# Substitutions in an antibody Fv against an XRE family regulator

The target was an XRE family transcriptional regulator from Eubacteriales, possibly a single domain of it.

Target sequence: MREKKAINIEIGERVKAAREQADITQEQLAERIDVSTQYVSDLERGVVGISVPTLKNLCVALGISSDRILFGQAQGGSMPALTDKCRVLSPSQSAMLADIIDSFIQAILSERQKQEP

Starting Fv, with heavy (HC) and light (LC) chains each numbered sequentially: VH: EVQLQESGPSLVKPSQTLSLTCSVTGDSMNPLLNSWIRKFPGNKLEYMGYIANDGDQSYHPSLKSRISITRDTSKNQYYLQLNSVTTEDTATYYCARDMQAYWGQGTSVTVSS VL: DIVLTQSPATLSVTPGDSVSLSCRASQSIGLMLHWYQQKSHESPRLLIKYAFIRESGIPSRFSGSGSGTDFTLSINSVETEDFGMYFCQQHFGSPKTFGGGTKLEIK

Structure prediction before any mutation:
Amino acid sequence: MREKKAINIEIGERVKAAREQADITQEQLAERIDVSTQYVSDLERGVVGISVPTLKNLCVALGISSDRILFGQAQGGSMPALTDKCRVLSPSQSAMLADIIDSFIQAILSERQKQEP
Amino acid sequence: EVQLQESGPSLVKPSQTLSLTCSVTGDSMNPLLNSWIRKFPGNKLEYMGYIANDGDQSYHPSLKSRISITRDTSKNQYYLQLNSVTTEDTATYYCARDMQAYWGQGTSVTVSS
Amino acid sequence: DIVLTQSPATLSVTPGDSVSLSCRASQSIGLMLHWYQQKSHESPRLLIKYAFIRESGIPSRFSGSGSGTDFTLSINSVETEDFGMYFCQQHFGSPKTFGGGTKLEIK
Repeated sequence: MREKKAINIEIGERVKAAREQADITQEQLAERIDVSTQYVSDLERGVVGISVPTLKNLCVALGISSDRILFGQAQGGSMPALTDKCRVLSPSQSAMLADIIDSFIQAILSERQKQEP
Repeated sequence: EVQLQESGPSLVKPSQTLSLTCSVTGDSMNPLLNSWIRKFPGNKLEYMGYIANDGDQSYHPSLKSRISITRDTSKNQYYLQLNSVTTEDTATYYCARDMQAYWGQGTSVTVSS
Repeated sequence: DIVLTQSPATLSVTPGDSVSLSCRASQSIGLMLHWYQQKSHESPRLLIKYAFIRESGIPSRFSGSGSGTDFTLSINSVETEDFGMYFCQQHFGSPKTFGGGTKLEIK
């Protein structure tokens, strides 16, 4: 029990980085995810782990993917940025966008299957 | 399943201290805030403050001089004390938990001579 | 303090109608807005958290949208059990504050 778990240290460092990138204090983050400021401090220092409910709230409050917290910047690409752009859409607009994406993917798949008899 | 229930007096005289208890049943393993919220006549809601599972406390600035939120973890209870009450403190008082996903039934408190 | 202004104050509808309730914040609060329903003599019930995330057990006819300063709770095809008070709450900044509420009542 003298040493912190490696996974808690890694997650804590990523939480701290994401919070600092969002330019908010530990107190502000705590307020937005409904935990104490002491808990945020302990989480960032790797003293405690993060529960799944708290991780979900943290990702919404910071506008980031859980992949960034759990695994780091392994699969960034353009998909997280695209998802962020979609947050302003109404449910009906999101449905229309989904139809557009489906059509695009079908076009791509049809080109891949051009050579079939 | 988490359940909350408020208890305490329904009538308090002006200048006295209002003391309420929130009794919690169910598992509370997460770093949750235990909040007190009140609803005034006319449907105005006010977030009064909280005590966290780690003992950290925070209060609405307008109440800071006369409010205290405490806990007894062995009894799974949380307490509200509001000093020097006036008729303006007449409200229904709720305890709540987990981003206010869980609320008690509420207890109506009247402050009157 | 962050002020939340709900409109309209009262909304009279017939069951089966679709409605939208507005909550406007005095400053940008990102997605940090929750919606509650409170029926007469009952405790508030969390419907939507973080502007758009429906709480477990809440019917799909309820949905939330918006970000920044303008937020909407939509009820598609109102049912008789939906009548009551609706409140928004922000937890972007301290102190947490609620809107003044919208009463949804039968026409």

All structures and changes in binding described here were predicted by computation, and none was observed in an experiment.

## LC Ser94 to Asp

The first variant replaced LC Ser94, a CDR-L3 residue that only grazed target Glu31, with Asp. It was far less likely to bind, by the model, and the starting design remained the parent sequence.

The variant could not be placed on the target with confidence, so its contacts were unknown. Repulsion between the new carboxylate and Glu31 was a plausible cause.

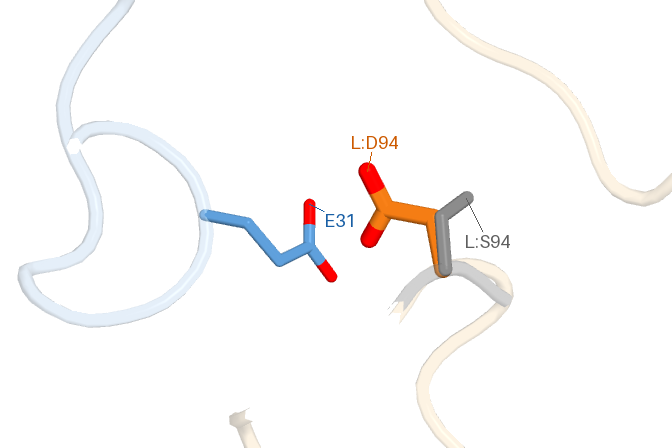
LC Ser94 to Asp near target Glu31, with the variant laid onto the earlier pose, the old side chain in gray, the new one in orange and target residues in blue. Here and below, any dashes link polar atoms that lie close in one sampled model; only those that persist from model to model count as bonds in the text.

## LC Ser94 to Lys

The same serine, at the edge of target Glu31, was next changed to Lys. This variant outperformed in silico and became the parent sequence.

Lys94 lay against Glu31 and formed a salt bridge with target Glu27. These glutamates sit one helical turn apart, making an acidic patch. The opposite results for Asp and Lys suggested that this position rewarded positive charge.

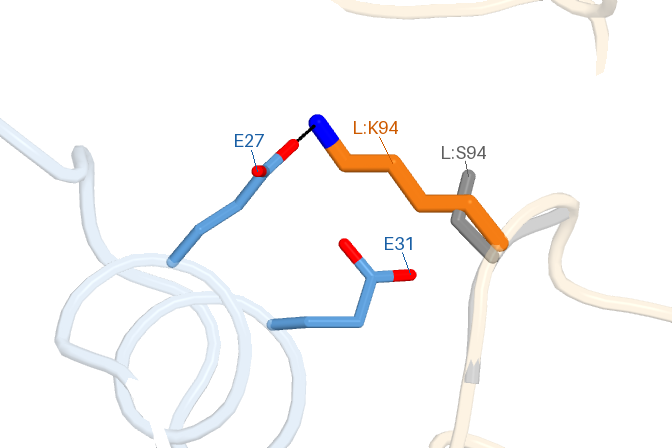
LC Ser94 to Lys, with target Glu27 and Glu31.

## LC Tyr50 to His

LC Tyr50, in CDR-L2, hydrogen-bonded to the backbone of target Arg32 and rested against target Asn57 and Val60. Substituting His was predicted to be harmless but no better, and Tyr was kept.

His50 lost the hydrogen bond while still covering Asn57 and Val60, and LC Met32 gained contact with Val60. A smaller ring apparently supplied enough packing.

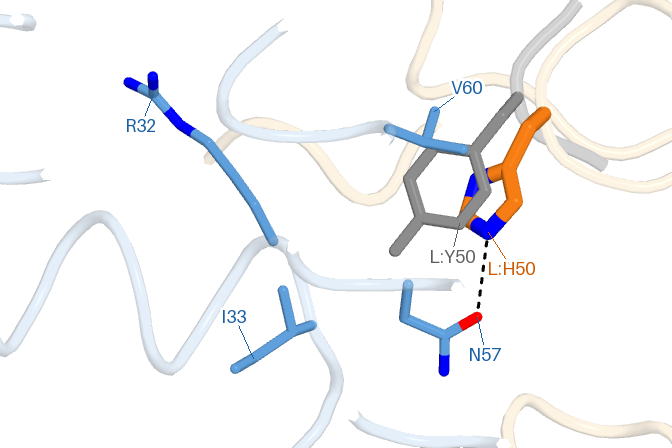
LC Tyr50 to His, with target Arg32, Ile33, Asn57 and Val60.

## LC Leu31 to Lys

In CDR-L1, LC Leu31 made only glancing contact with target Val60. Changing it to Lys brought neither a predicted gain nor a loss, so the parent sequence stood.

Lys31 found no lasting contact with the target. The leucine had probably contributed little, and the added charge had no partner.

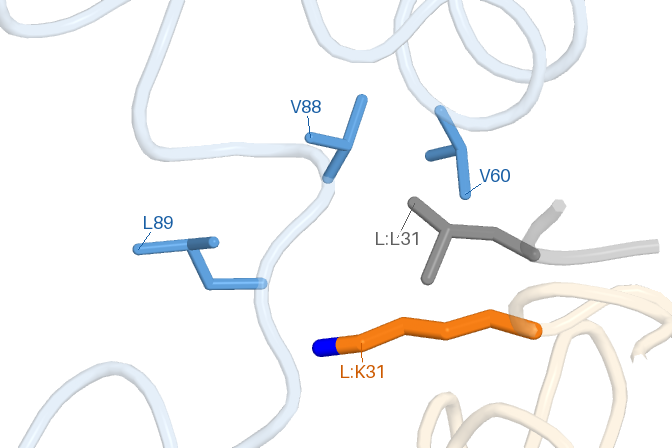
LC Leu31 to Lys, with target Val60, Val88 and Leu89.

## LC Phe92 to Asn

LC Phe92, in CDR-L3, lay against target Arg32 and hydrogen-bonded to it through its own backbone. The Asn variant was about as likely to bind as the parent sequence, by the model, and was not carried forward.

Asn92 hydrogen-bonded to Arg32 but lacked the ring's packing. Arginine offers both flat surface and hydrogen-bond donors, which may be why either partner served.

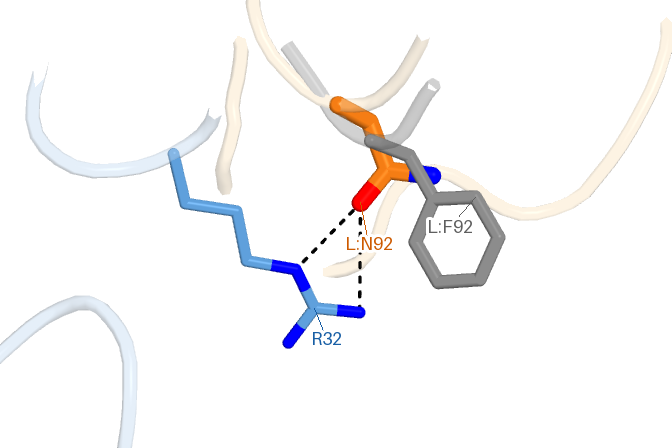
LC Phe92 to Asn, with target Arg32.

## LC Tyr50 to Thr

Here Thr replaced LC Tyr50, the residue that bonded to the target's Arg32 backbone and covered Asn57 and Val60. The variant underperformed in silico and was set aside.

Thr50 reached only Val60, which LC Met32 now touched as well. His had lost the same hydrogen bond without penalty, so the likelier cause was the missing ring and its contact with Asn57.

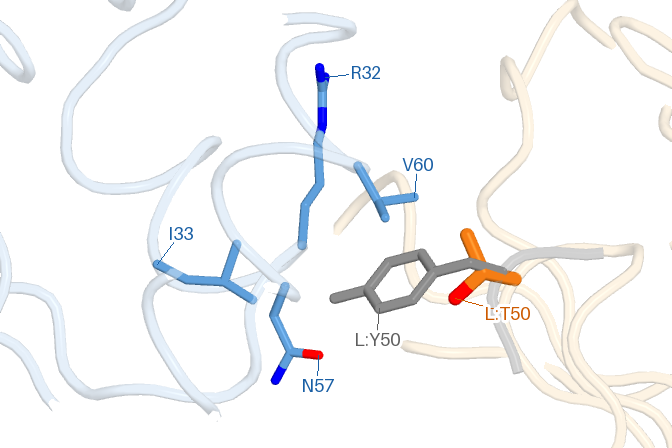
LC Tyr50 to Thr, with target Arg32, Ile33, Asn57 and Val60.

## HC Leu33 to Gly

HC Leu33, in CDR-H1, nestled against the target loop formed by Asp34, Val35 and Ser36. Substitution with Gly produced a large predicted loss, and Leu stayed.

Gly33 had no stable contact with the target. HC Tyr50 and HC Ala52 picked up contacts with the loop, but the hydrogen bond from the HC Met99 backbone to Asp34 disappeared, as did the salt bridge from LC Lys94 to Glu27. Removing the side chain probably left a gap that its neighbours could not make up for.

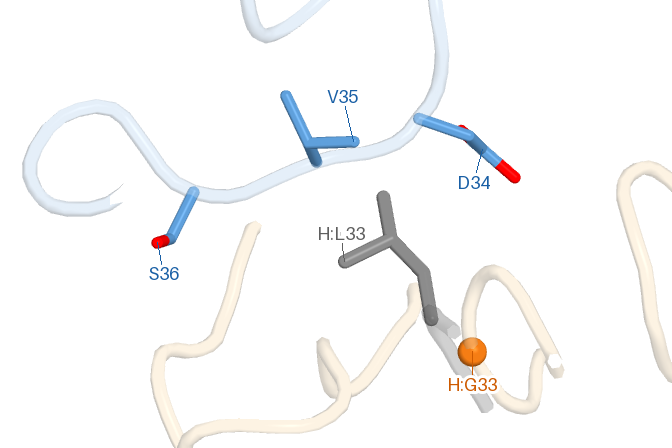
HC Leu33 to Gly, with target Asp34, Val35 and Ser36.

## HC Leu33 to Ser

Ser was then tried in place of HC Leu33 and its contacts with target Asp34, Val35 and Ser36. The substitution was predicted to be harmful and was not kept.

Ser33 touched and hydrogen-bonded to Asp34 alone, and the pose shifted. HC Tyr50 and HC Ala52 again met the loop, while HC Met99 and LC Tyr50 lost their hydrogen bonds and LC Lys94 its bridge to Glu27. A short polar side chain seemed unable to replace packing across the loop.

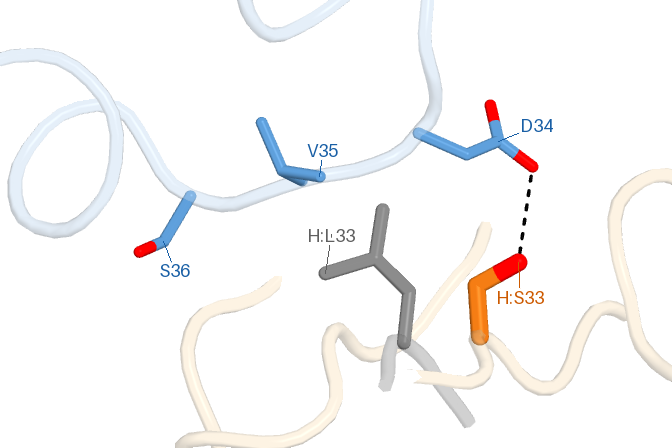
HC Leu33 to Ser, with target Asp34, Val35 and Ser36.

## HC Leu33 to Phe

Another variant put Phe at HC position 33, where Leu spanned target Asp34 through Ser36. It underperformed by a wide margin in silico, leaving the parent sequence unchanged.

Phe33 still met Asp34 and Val35 but not Ser36, and LC Lys96 no longer packed against target Glu31. These modest changes did not explain so large a drop, though the rigid ring may have fitted the space poorly.

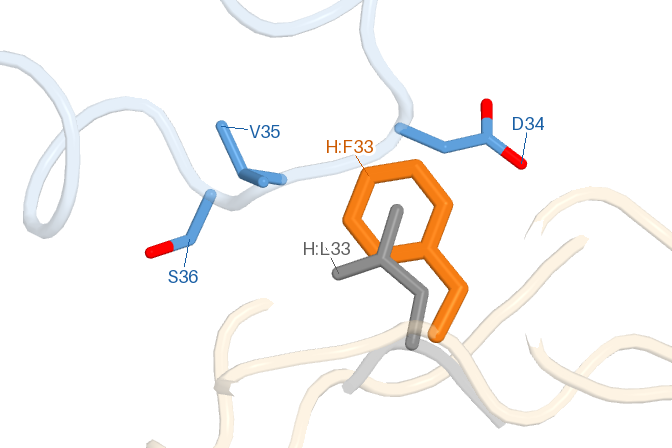
HC Leu33 to Phe, with target Asp34, Val35 and Ser36.

## HC Leu33 to Arg

HC Leu33, still seated on the target's Asp34 to Ser36 loop, was also changed to Arg. This was predicted to be harmless, though without an advantage, so Leu was retained.

Arg33 lay along target Glu31, Asp34 and Val35, formed a salt bridge with Glu31, and hydrogen-bonded to the backbones of Ala30 and Val35. LC Lys96 gained a hydrogen bond to the Glu31 backbone. The flexible chain probably stood in for leucine, while the cost of shedding water may have offset its polar contacts.

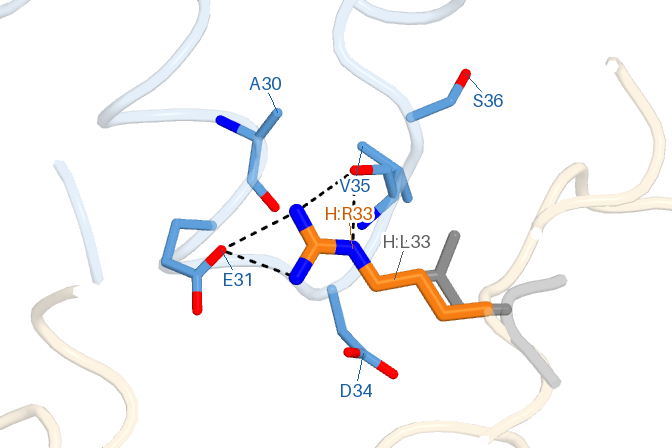
HC Leu33 to Arg, with target Ala30, Glu31, Asp34, Val35 and Ser36.

## LC Tyr50 to Phe

Changing LC Tyr50 to Phe removed the hydroxyl from a residue that bonded to the target's Arg32 backbone and contacted Asn57 and Val60. The variant performed on a par with the parent sequence in silico and did not replace it.

Phe50 lacked the hydrogen bond but covered Asn57, Val60 and also Ala61. With His tolerated and Thr not, the simplest inference was that a flat ring mattered more than the hydroxyl.

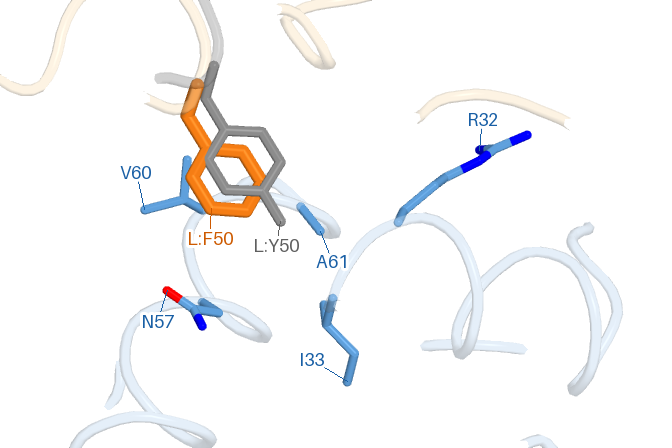
LC Tyr50 to Phe, with target Arg32, Ile33, Asn57, Val60 and Ala61.

## HC Pro31 to His

HC Pro31, in CDR-H1, leaned on target Tyr39. With His in its place the design was more likely to bind, by the model, and this became the parent sequence.

His31 kept the Tyr39 contact, added target Val35, and made a backbone-to-backbone hydrogen bond with Ser36. LC Lys49 also gained a hydrogen bond to target Asn57. Proline constrains the backbone and has no amide hydrogen, so replacing it may have let the main chains pair while the imidazole widened the packing.

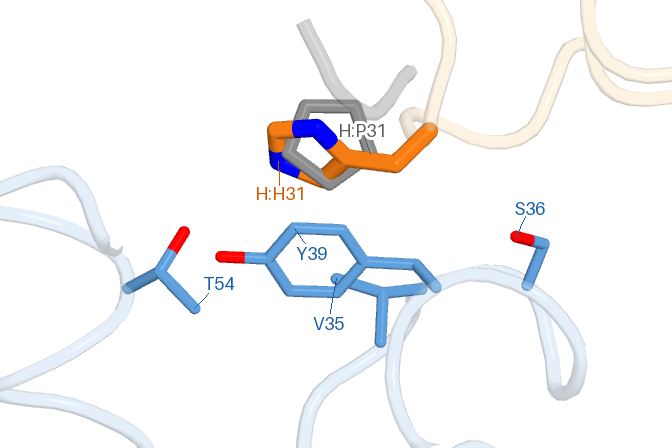
HC Pro31 to His, with target Val35, Ser36, Tyr39 and Thr54.

## LC Lys96 to Arg

LC Lys96, in CDR-L3, lay against target Glu31 and formed salt bridges with Glu31 and Asp34. Substituting Arg was predicted to be helpful, and the variant took over as the parent sequence.

Arg96 kept the same partners. Elsewhere, HC Asp54 met target Gln38 and LC Leu31 settled against Val60, but HC Asp98 came close to the like-charged Asp34, and HC Met99 and LC Lys49 lost their hydrogen bonds. This mixed picture did not clearly explain the gain. The broad guanidinium group may have engaged the carboxylates better than lysine's amine.

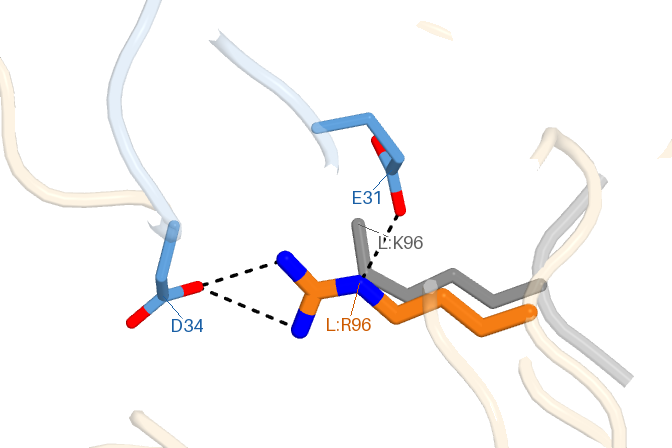
LC Lys96 to Arg, with target Glu31 and Asp34.

## HC Leu33 to Ser, alongside HC His31 and LC Arg96

In the updated parent sequence, HC Leu33 still contacted target Asp34, Val35 and Ser36, and it was again changed to Ser. The predicted loss was large, and the variant was dropped.

This time Ser33 hardly reached Asp34. HC Tyr50, Asp54 and Met99 gained hydrogen bonds, but HC Asp56 lost its hold on target Ser36 and Thr37, and LC His91 its bond to the Glu31 backbone. As before, the side chain seemed too short to support the loop.

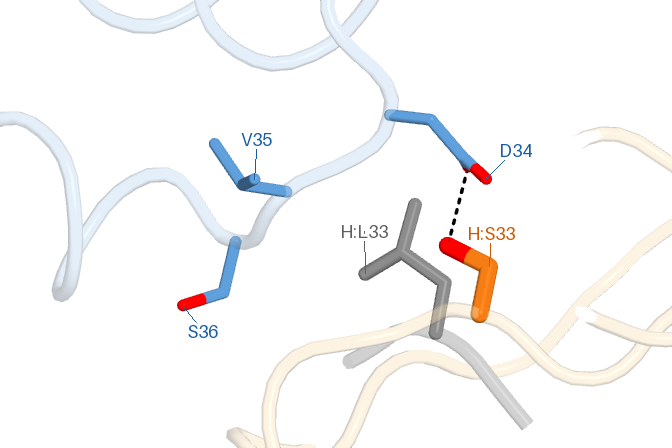
HC Leu33 to Ser in the updated parent sequence, with target Asp34, Val35 and Ser36.

## LC Ile53 to Trp

LC Ile53, in CDR-L2, just brushed target Val60. Replacing it with Trp left the design about as likely to bind, by the model, and Ile was kept.

Trp53 spread over target Lys56 and Val60. The extra contact probably lay too near the rim of the interface to matter much.

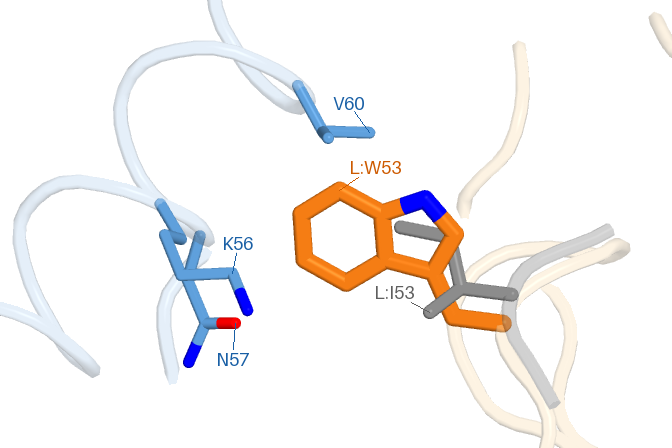
LC Ile53 to Trp, with target Lys56, Asn57 and Val60.

## HC Gln100 to Asn

HC Gln100, in CDR-H3, had only a faint contact with target Asp34. Shortening it to Asn was predicted to be harmless but no improvement, so the parent sequence stood.

Asn100 made no persistent target contact. HC Met99 regained its backbone hydrogen bond to Asp34 and HC Asp98 no longer crowded that residue, while HC Asp54 lost contact with target Gln38. These shifts may have balanced out.

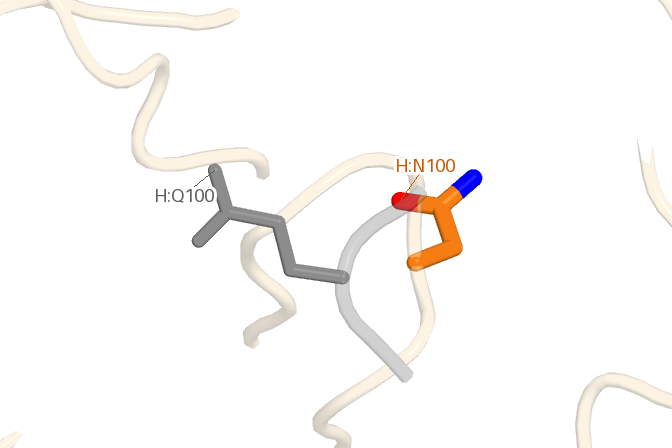
HC Gln100 to Asn, with the old binder laid onto the new pose and no target residue near enough to be drawn.

## The resulting design

The best design combined LC Ser94 to Lys, HC Pro31 to His and LC Lys96 to Arg. It far outperformed the starting Fv in silico, and its interface was modelled with confidence.

Final sequence: VH: EVQLQESGPSLVKPSQTLSLTCSVTGDSMNHLLNSWIRKFPGNKLEYMGYIANDGDQSYHPSLKSRISITRDTSKNQYYLQLNSVTTEDTATYYCARDMQAYWGQGTSVTVSS VL: DIVLTQSPATLSVTPGDSVSLSCRASQSIGLMLHWYQQKSHESPRLLIKYAFIRESGIPSRFSGSGSGTDFTLSINSVETEDFGMYFCQQHFGKPRTFGGGTKLEIK

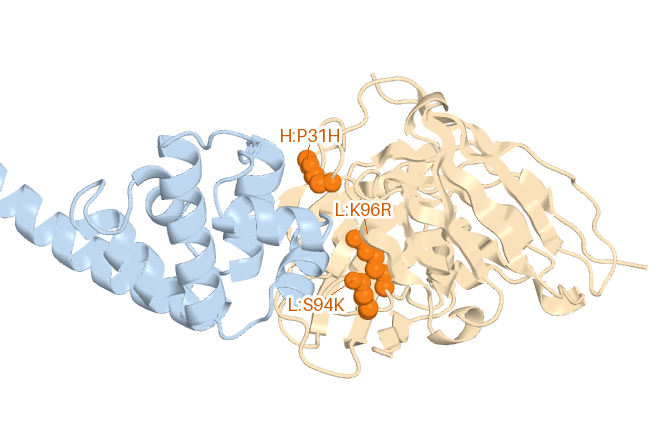
The whole final complex, with the target in pale blue, the binder in pale orange and the side chains that differ from the start as orange spheres.

## What this target wanted from a binder

The predictions favored positive charge facing target Glu27, Glu31 and Asp34, supplied by Lys at LC 94 and by Arg, in preference to Lys, at LC 96. Asp at LC 94 was strongly disfavored.

Along the target loop from Asp34 to Ser36, they favored an extended, non-aromatic side chain at HC 33: Leu or Arg served, whereas Gly, Ser and Phe were predicted to be harmful. His was preferred to Pro at HC 31, reaching Val35, Ser36 and Tyr39. HC Asp54, Asp56 and Met99 also lined this stretch but were never varied.

Over target Asn57 and Val60, the predictions favored a ring at LC 50, whether Tyr, Phe or His, and disfavored Thr. Target Arg32, flanked by LC Met32 and His91, accepted either Phe or Asn at LC 92. The substitutions tried at the marginal positions LC 31, LC 53 and HC 100 made little predicted difference. Overall, the model favored matching charge and close fit, and additional contacts alone did not ensure a gain.